# Nanobody mutations against a YcgL domain-containing protein

The target was the YcgL domain-containing protein from Marinobacter guineae.

Target sequence: MTHHFAVCTNNEGFEASLEPRKLYQVVEDEAAASHGMMRIIDESGEDYLYPAQLFTRLELPETLEKQLSDVA

Starting nanobody, numbered sequentially along the chain: QVQLQESGGGLVQAGGSLRLSCAASGTISGIDSMGWYRQAPGKEREFVAAIFRNGGTYYADSVKGRFTISRDNAKNTVYLQMNSLKPEDTAVYYCAVLVWDSSTSSYDDYWGQGTQVTVSS

In silico complex, binder last:
Amino acid sequence: MTHHFAVCTNNEGFEASLEPRKLYQVVEDEAAASHGMMRIIDESGEDYLYPAQLFTRLELPETLEKQLSDVA
Amino acid sequence: QVQLQESGGGLVQAGGSLRLSCAASGTISGIDSMGWYRQAPGKEREFVAAIFRNGGTYYADSVKGRFTISRDNAKNTVYLQMNSLKPEDTAVYYCAVLVWDSSTSSYDDYWGQGTQVTVSS
């Protein structure tokens, strides 16, 4: 399973579950992507659908991505 | 499988209103998000509005304040109320849903056939 990260740049309308400028783990989902959405592990610790426009995907160094994916 | 039936399209003068409906049927227990997309001739399909399982809504900037998405969960129907219509809103409008598939732990997507909206000046 490939894990990616994105930063929340806008939490308008989703303030209970997202914080701006915070990193979130992305779960890849082709159907969600085709609808302009992302599966995000939000503040609850579970993944939900969000408009992709709320985030900017990050290209992180491989070691940093692994460190962030391993944090419990 | 999910079937989507769109209705409510048509011809309207600028400044007018239309209400689109999209009824979902079939295996509907896993429907999460429902949304509207549009495609004008010679352009790529673009996002218009979506409503999420938690009741949250999101709109494209071009329609914010003029369009309202809503959902009737009892009827598995999503609506798009389109007010203050402009010629730029002319397009085929598609209903689409994301349905959770527990066997793959991912979403399946379903699309309607589209309904034409034409806004004349």

All structures and changes in binding described here were computational predictions, not laboratory measurements.

## Asp109 to Arg

With the starting nanobody as the template, mutating Asp109 in CDR3 to Arg was predicted to be severely damaging. The aspartate had packed against the target's helical residues Ala31 and His35, whereas the variant could not be placed reliably. A long, positively charged side chain may have fitted poorly against this helix.

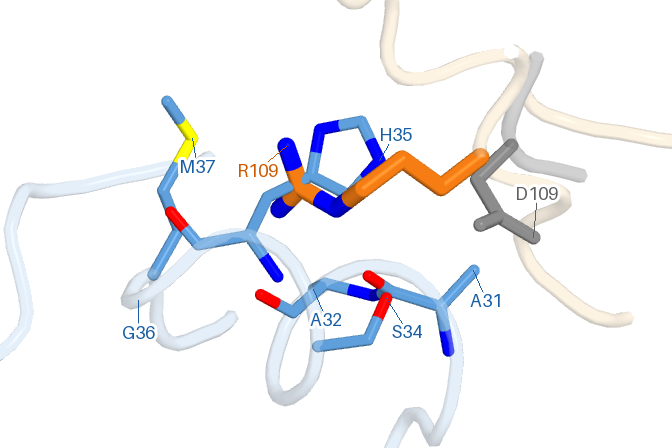
Asp109 to Arg near target Ala31, His35 and Met37, with the variant overlaid on the template's pose, the old side chain in gray, the new one in orange and target residues in blue. These views use one predicted model apiece and draw its polar contacts as dashes; the text goes by what most predictions agree on, which may be fewer bonds.

## Tyr107 to Trp

Replacing Tyr107 of CDR3 with Trp was predicted to be highly damaging. The tyrosine had lain against target Asp29, Arg39 and Leu49 and made a backbone hydrogen bond to Asp29. No dependable binding pose emerged with tryptophan, suggesting that its larger ring system was hard to accommodate.

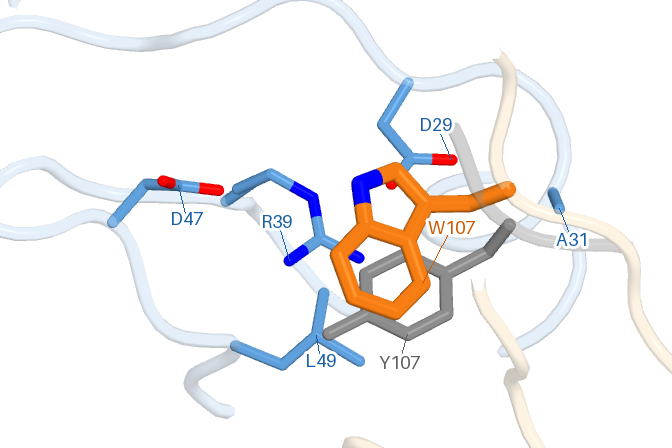
Tyr107 to Trp, with target Asp29, Arg39 and Leu49.

## Asp32 to Asn

The CDR1 mutation Asp32 to Asn was predicted to be damaging. Both side chains packed on target Leu49, so the contacts did not explain the decline. Since the two are nearly the same shape, the negative charge may have mattered.

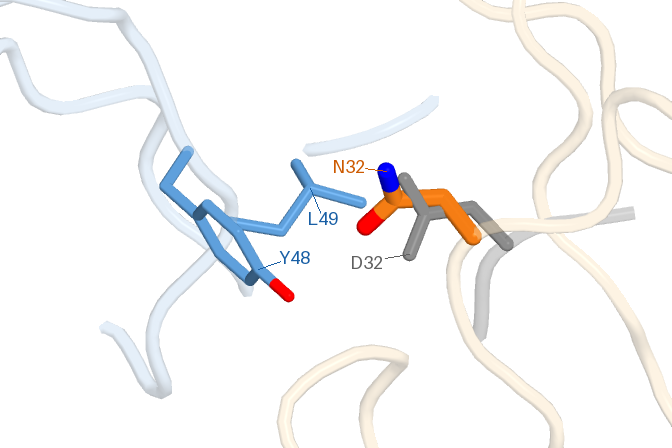
Asp32 to Asn, beside target Tyr48 and Leu49.

## Thr104 to Arg and Ser106 to Gly

Together, Thr104 to Arg and Ser106 to Gly in CDR3 were predicted to be tolerated, with no clear gain, and the template was retained. Neither residue at position 104 made lasting contact with the target, and position 106 only grazed target Asp29 and Arg39 before and after. Such peripheral positions probably had little to contribute.

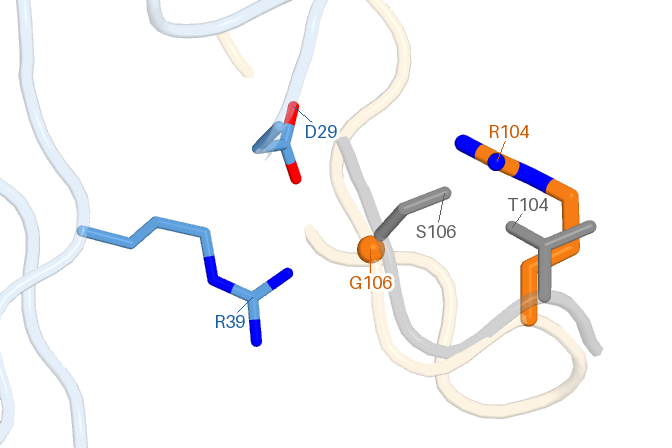
Thr104 to Arg and Ser106 to Gly, with target Asp29 and Arg39.

## Phe52 to Trp

In CDR2, Phe52 to Trp was predicted to be neutral and was not adopted. The phenylalanine had covered a hydrophobic patch formed by target Phe14, Met37, Leu49, Tyr50 and Pro51. Tryptophan lost Phe14, kept the rest and added a hydrogen bond to the Leu49 backbone, so the gain and loss may have balanced.

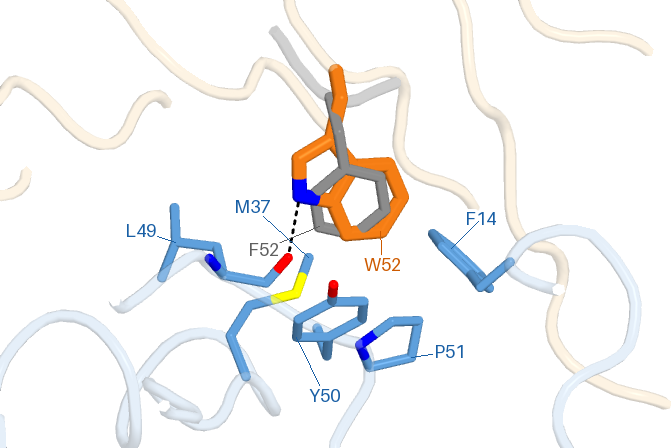
Phe52 to Trp, among target Phe14, Met37, Leu49, Tyr50 and Pro51.

## Arg53 to Gln

Changing Arg53 in CDR2 to Gln was predicted to be advantageous, and this variant became the template. Arginine had found no stable partner, but the shorter, uncharged glutamine packed against Tyr48 on a target strand. Binder Asn54 also gained contact with target Phe14, while binder Asp32 lost contact with Leu49. Removing an unpaired charge may have let CDR2 settle against these aromatic residues.

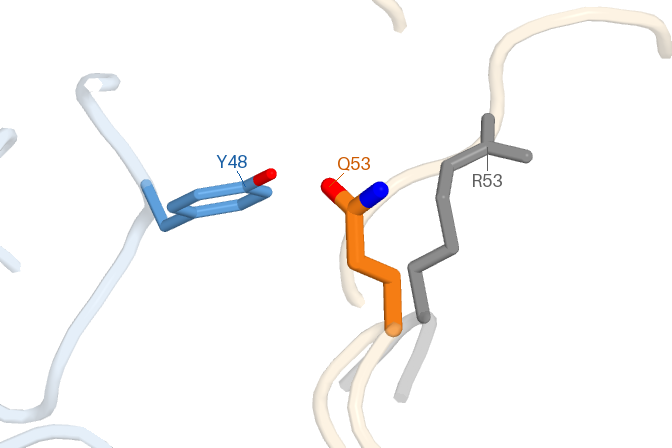
Arg53 to Gln, next to target Tyr48.

## Tyr58 to Asn and Tyr107 to Asn

The combination of Tyr58 to Asn in CDR2 and Tyr107 to Asn in CDR3 was predicted to be tolerated, and the template stayed the same. Position 58 still touched target Pro51 but exchanged packing on target Gln53 for a hydrogen bond. Asn107 kept its packing and backbone bond with Asp29, lost Leu49, and hydrogen-bonded to Arg39 instead of packing on it.

Elsewhere, binder Asp32 formed a salt bridge with Arg39 and regained Leu49, while binder Ser105 lost its backbone bond to Arg39. New polar contacts may have offset the lost packing, although the individual mutations' effects could not be separated.

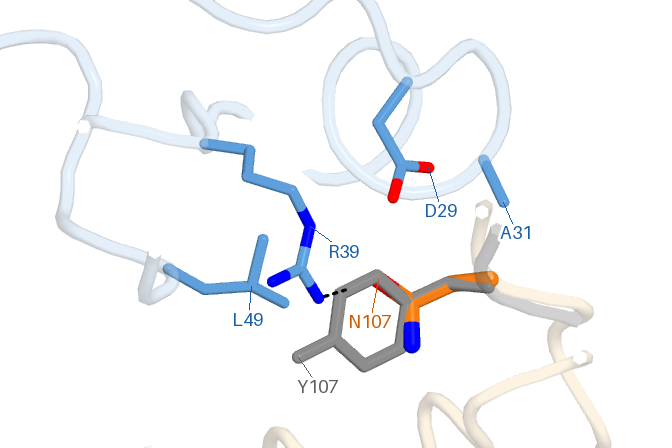
Tyr107 to Asn, with target Asp29, Ala31, Arg39 and Leu49.

## Asp109 to Glu

Lengthening Asp109 to Glu was predicted to be severely damaging, despite the conserved charge. Glutamate packed on target His35 and hydrogen-bonded to it, but no longer touched Ala31. The binder's framework residue Tyr37 lost both its packing on His35 and its bond to that residue's backbone, and binder Ser33 lost target Met37. Gains elsewhere, including the Asp32 salt bridge, did not compensate. Taken with the arginine result, this suggested that longer side chains at position 109 disturbed the fit around the target helix.

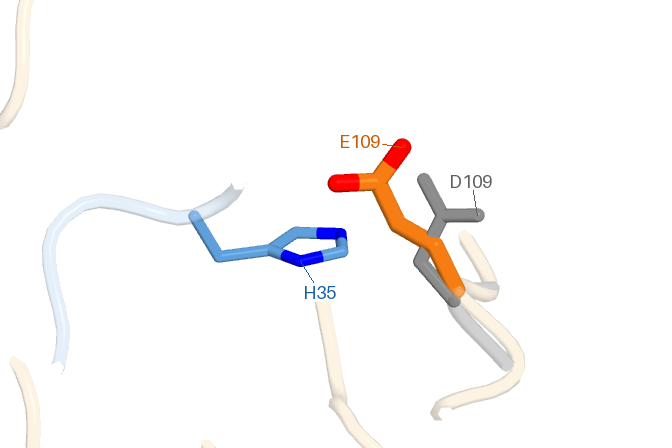
Asp109 to Glu at target His35, with the template overlaid on the variant's pose.

## Leu98 to Arg

A strongly damaging effect was predicted for Leu98 to Arg in CDR3. Leucine had sat between the target's helix and strands, touching Ala31, Ala32, His35 and Leu49, and the variant had no convincing pose. Burying a charge among these mostly nonpolar neighbors was probably costly.

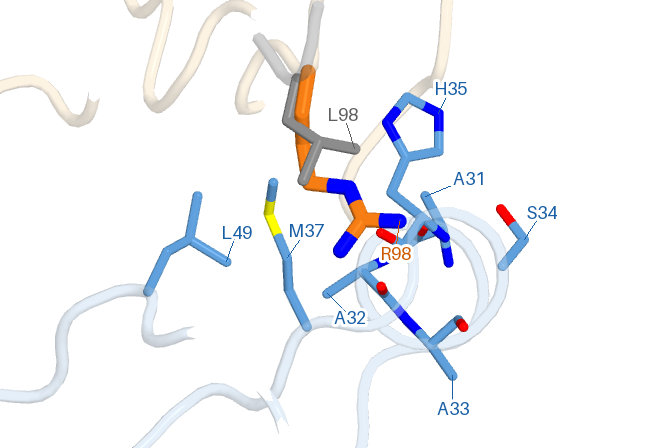
Leu98 to Arg, overlaid on the template's pose, among target Ala31, Ala32, His35, Met37 and Leu49.

## Asp108 to Thr

Asp108 to Thr, also in CDR3, was predicted to be neutral and was not carried forward. Aspartate had merely brushed target Ala31, and threonine made no persistent contact. The salt bridge from binder Asp32 to target Arg39 appeared again, while binder Leu98 lost Ala32, Asp109 lost Ala31 and Ser105 lost its bond to Arg39. The charge at position 108 seemed dispensable.

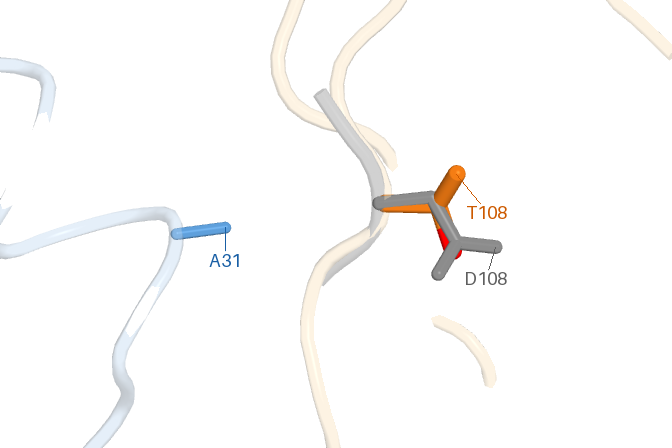
Asp108 to Thr, near target Ala31.

## Ser105 to Lys and Asp108 to Gly

When made together in CDR3, Ser105 to Lys and Asp108 to Gly were predicted to be damaging. Ser105 had formed a backbone hydrogen bond to target Arg39, whereas lysine only skimmed Asp29. Gly108 gave up the aspartate's marginal contact with Ala31. The Ser105 bond had also disappeared in tolerated variants, so its loss was not a sufficient explanation. Added positive charge near Arg39 or a more flexible loop could have been responsible.

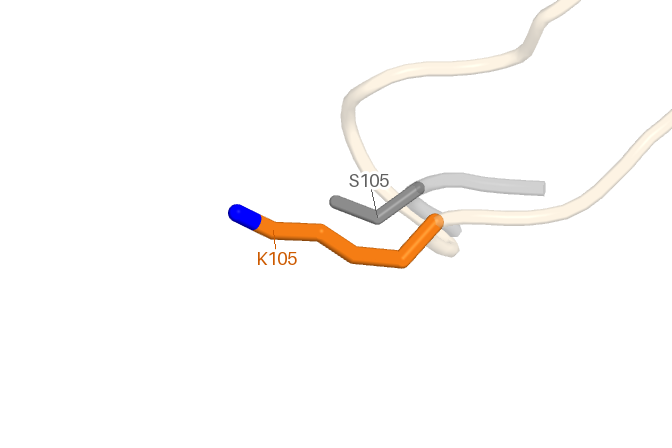
Ser105 to Lys, with no target residue near enough to be drawn.

## Tyr107 to Val

Substituting Val for Tyr107 was predicted to be advantageous, giving a new template that also carried Gln53. Valine preserved the backbone hydrogen bond to target Asp29 and the contact with Leu49. In place of the tyrosine's packing on Asp29 and Arg39, it rested against Ala31 and Ala32, which binder Leu98 no longer touched. A compact, nonpolar side chain apparently suited these alanines.

Binder Asp32 also paired with Arg39, and binder Tyr37 hydrogen-bonded to His35. Both changes had occurred in variants that were no better, so they were unlikely to explain the gain alone.

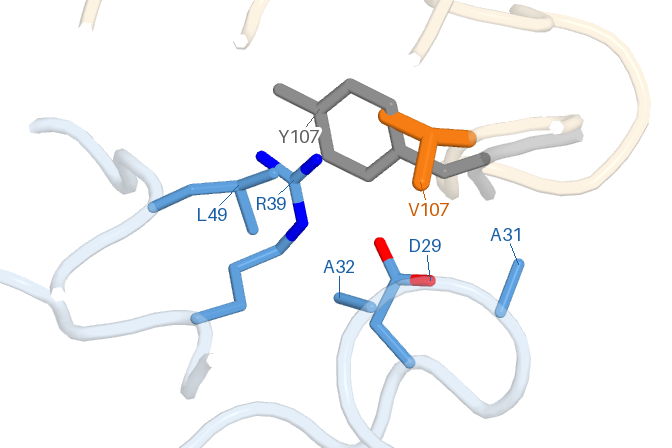
Tyr107 to Val, with target Asp29, Ala31, Ala32, Arg39 and Leu49.

## Ser33 to Asp

In CDR1, Ser33 to Asp was predicted to be very damaging. The small, neutral serine had packed on target Met37, and with aspartate the arrangement of the complex became uncertain. A carboxylate was probably difficult to bury against this hydrophobic side chain.

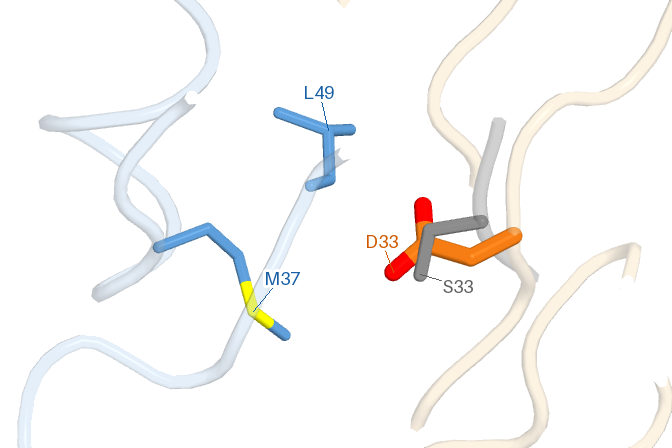
Ser33 to Asp, near target Met37 and Leu49.

## Asn54 to Val and Tyr58 to Ser

The paired CDR2 mutations Asn54 to Val and Tyr58 to Ser were predicted to be advantageous, and both entered the template. Asn54 had touched only target Phe14, whereas valine also reached Tyr48 and Tyr50. Ser58 retained target Pro51 but lost the tyrosine's contact with target Gln53. Broader nonpolar packing against the aromatic cluster was a plausible source of the gain, but neither mutation was tested alone.

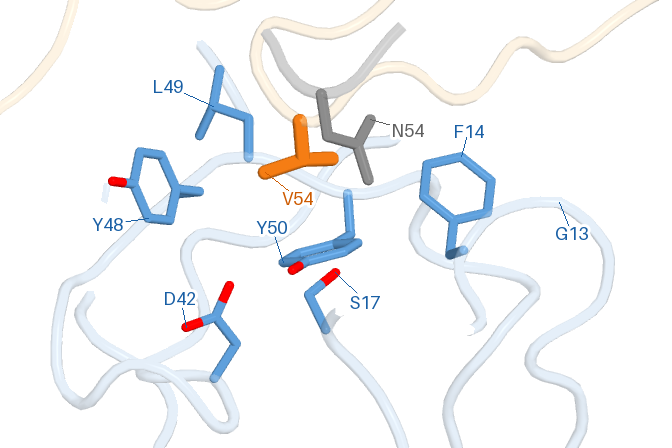
Asn54 to Val, with target Phe14, Tyr48 and Tyr50.

## Asp32 to Ile and Thr57 to Val

Combining Asp32 to Ile in CDR1 with Thr57 to Val in CDR2 was predicted to be severely damaging. In the template, Asp32 formed a salt bridge with target Arg39 and packed on Leu49, while Thr57 scarcely reached Phe14. The variant yielded no trustworthy pose. Loss of the charge pair would fit the earlier decline with Asn32, although Val57 may also have contributed.

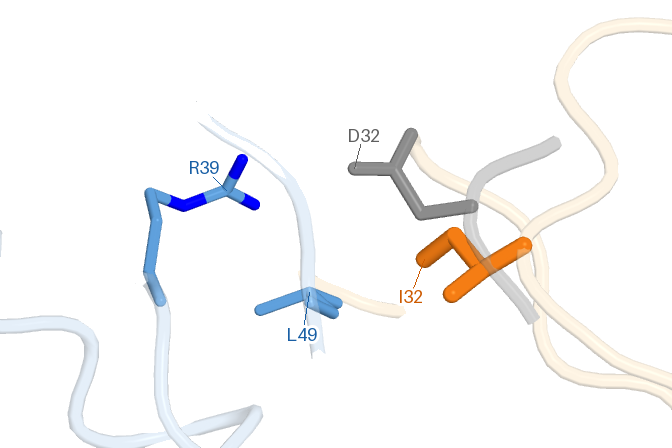
Asp32 to Ile, with target Arg39 and Leu49.

## Val107 to Gln

For Val107 to Gln in CDR3, the predicted effect was strongly damaging. Glutamine touched target Asp29 and Ala31 but lost the valine's backbone bond to Asp29 and its packing on Ala32 and Leu49. Binder Ser106 also lost contact with Asp29. The shorter Asn107 had kept the backbone bond, so glutamine's length and flexibility may have mattered more than polarity alone.

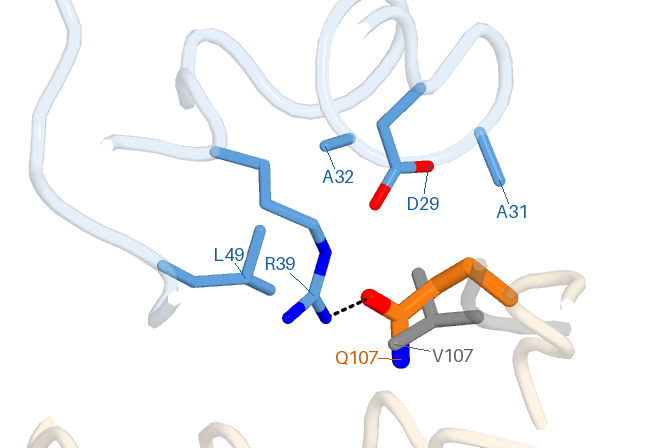
Val107 to Gln, with target Asp29, Ala31, Ala32, Arg39 and Leu49.

## Final design

The best design carried Arg53 to Gln, Asn54 to Val, Tyr58 to Ser and Tyr107 to Val. Together these were predicted to be highly advantageous relative to the starting nanobody, and the interface was modelled with confidence.

Final sequence: QVQLQESGGGLVQAGGSLRLSCAASGTISGIDSMGWYRQAPGKEREFVAAIFQVGGTSYADSVKGRFTISRDNAKNTVYLQMNSLKPEDTAVYYCAVLVWDSSTSSVDDYWGQGTQVTVSS

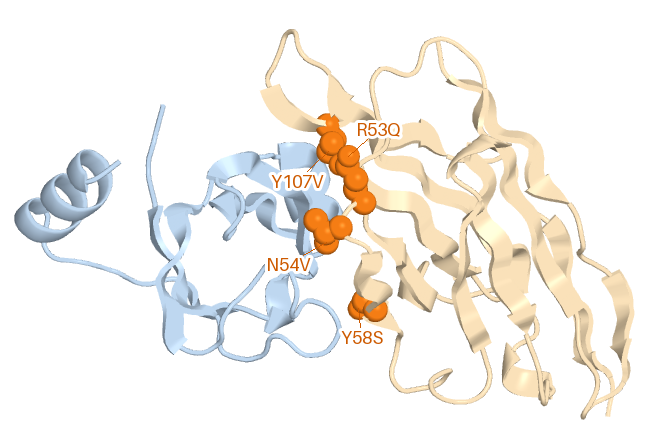
The final complex, with the target in pale blue, the binder in pale orange and the side chains that differ from the start as orange spheres.

## What the predictions favored

On the target's hydrophobic surface, the predictions favored uncharged binder residues. An aromatic ring at position 52 covered Met37, Leu49, Tyr50 and Pro51, with Gln53 against Tyr48 and Val54 against Phe14, Tyr48 and Tyr50. Binder Leu98 and the small Ser33 lay against Met37, and a charge at either position was strongly disfavored.

Near the target helix, side-chain size appeared important. Binder position 107 did best with a compact valine that packed on Ala32 and Leu49 and kept the backbone bond to Asp29, while Trp and Gln fared poorly. Target His35 was held by binder Tyr37, Trp111 and Asp109, where the short aspartate was preferred to both Glu and Arg.

At target Arg39, where binder Trp100 also packed, the predictions favored keeping an acidic partner at position 32. Binder positions 58, 104, 106 and 108 seemed more permissive, although pairing Gly108 with Lys105 was disfavored.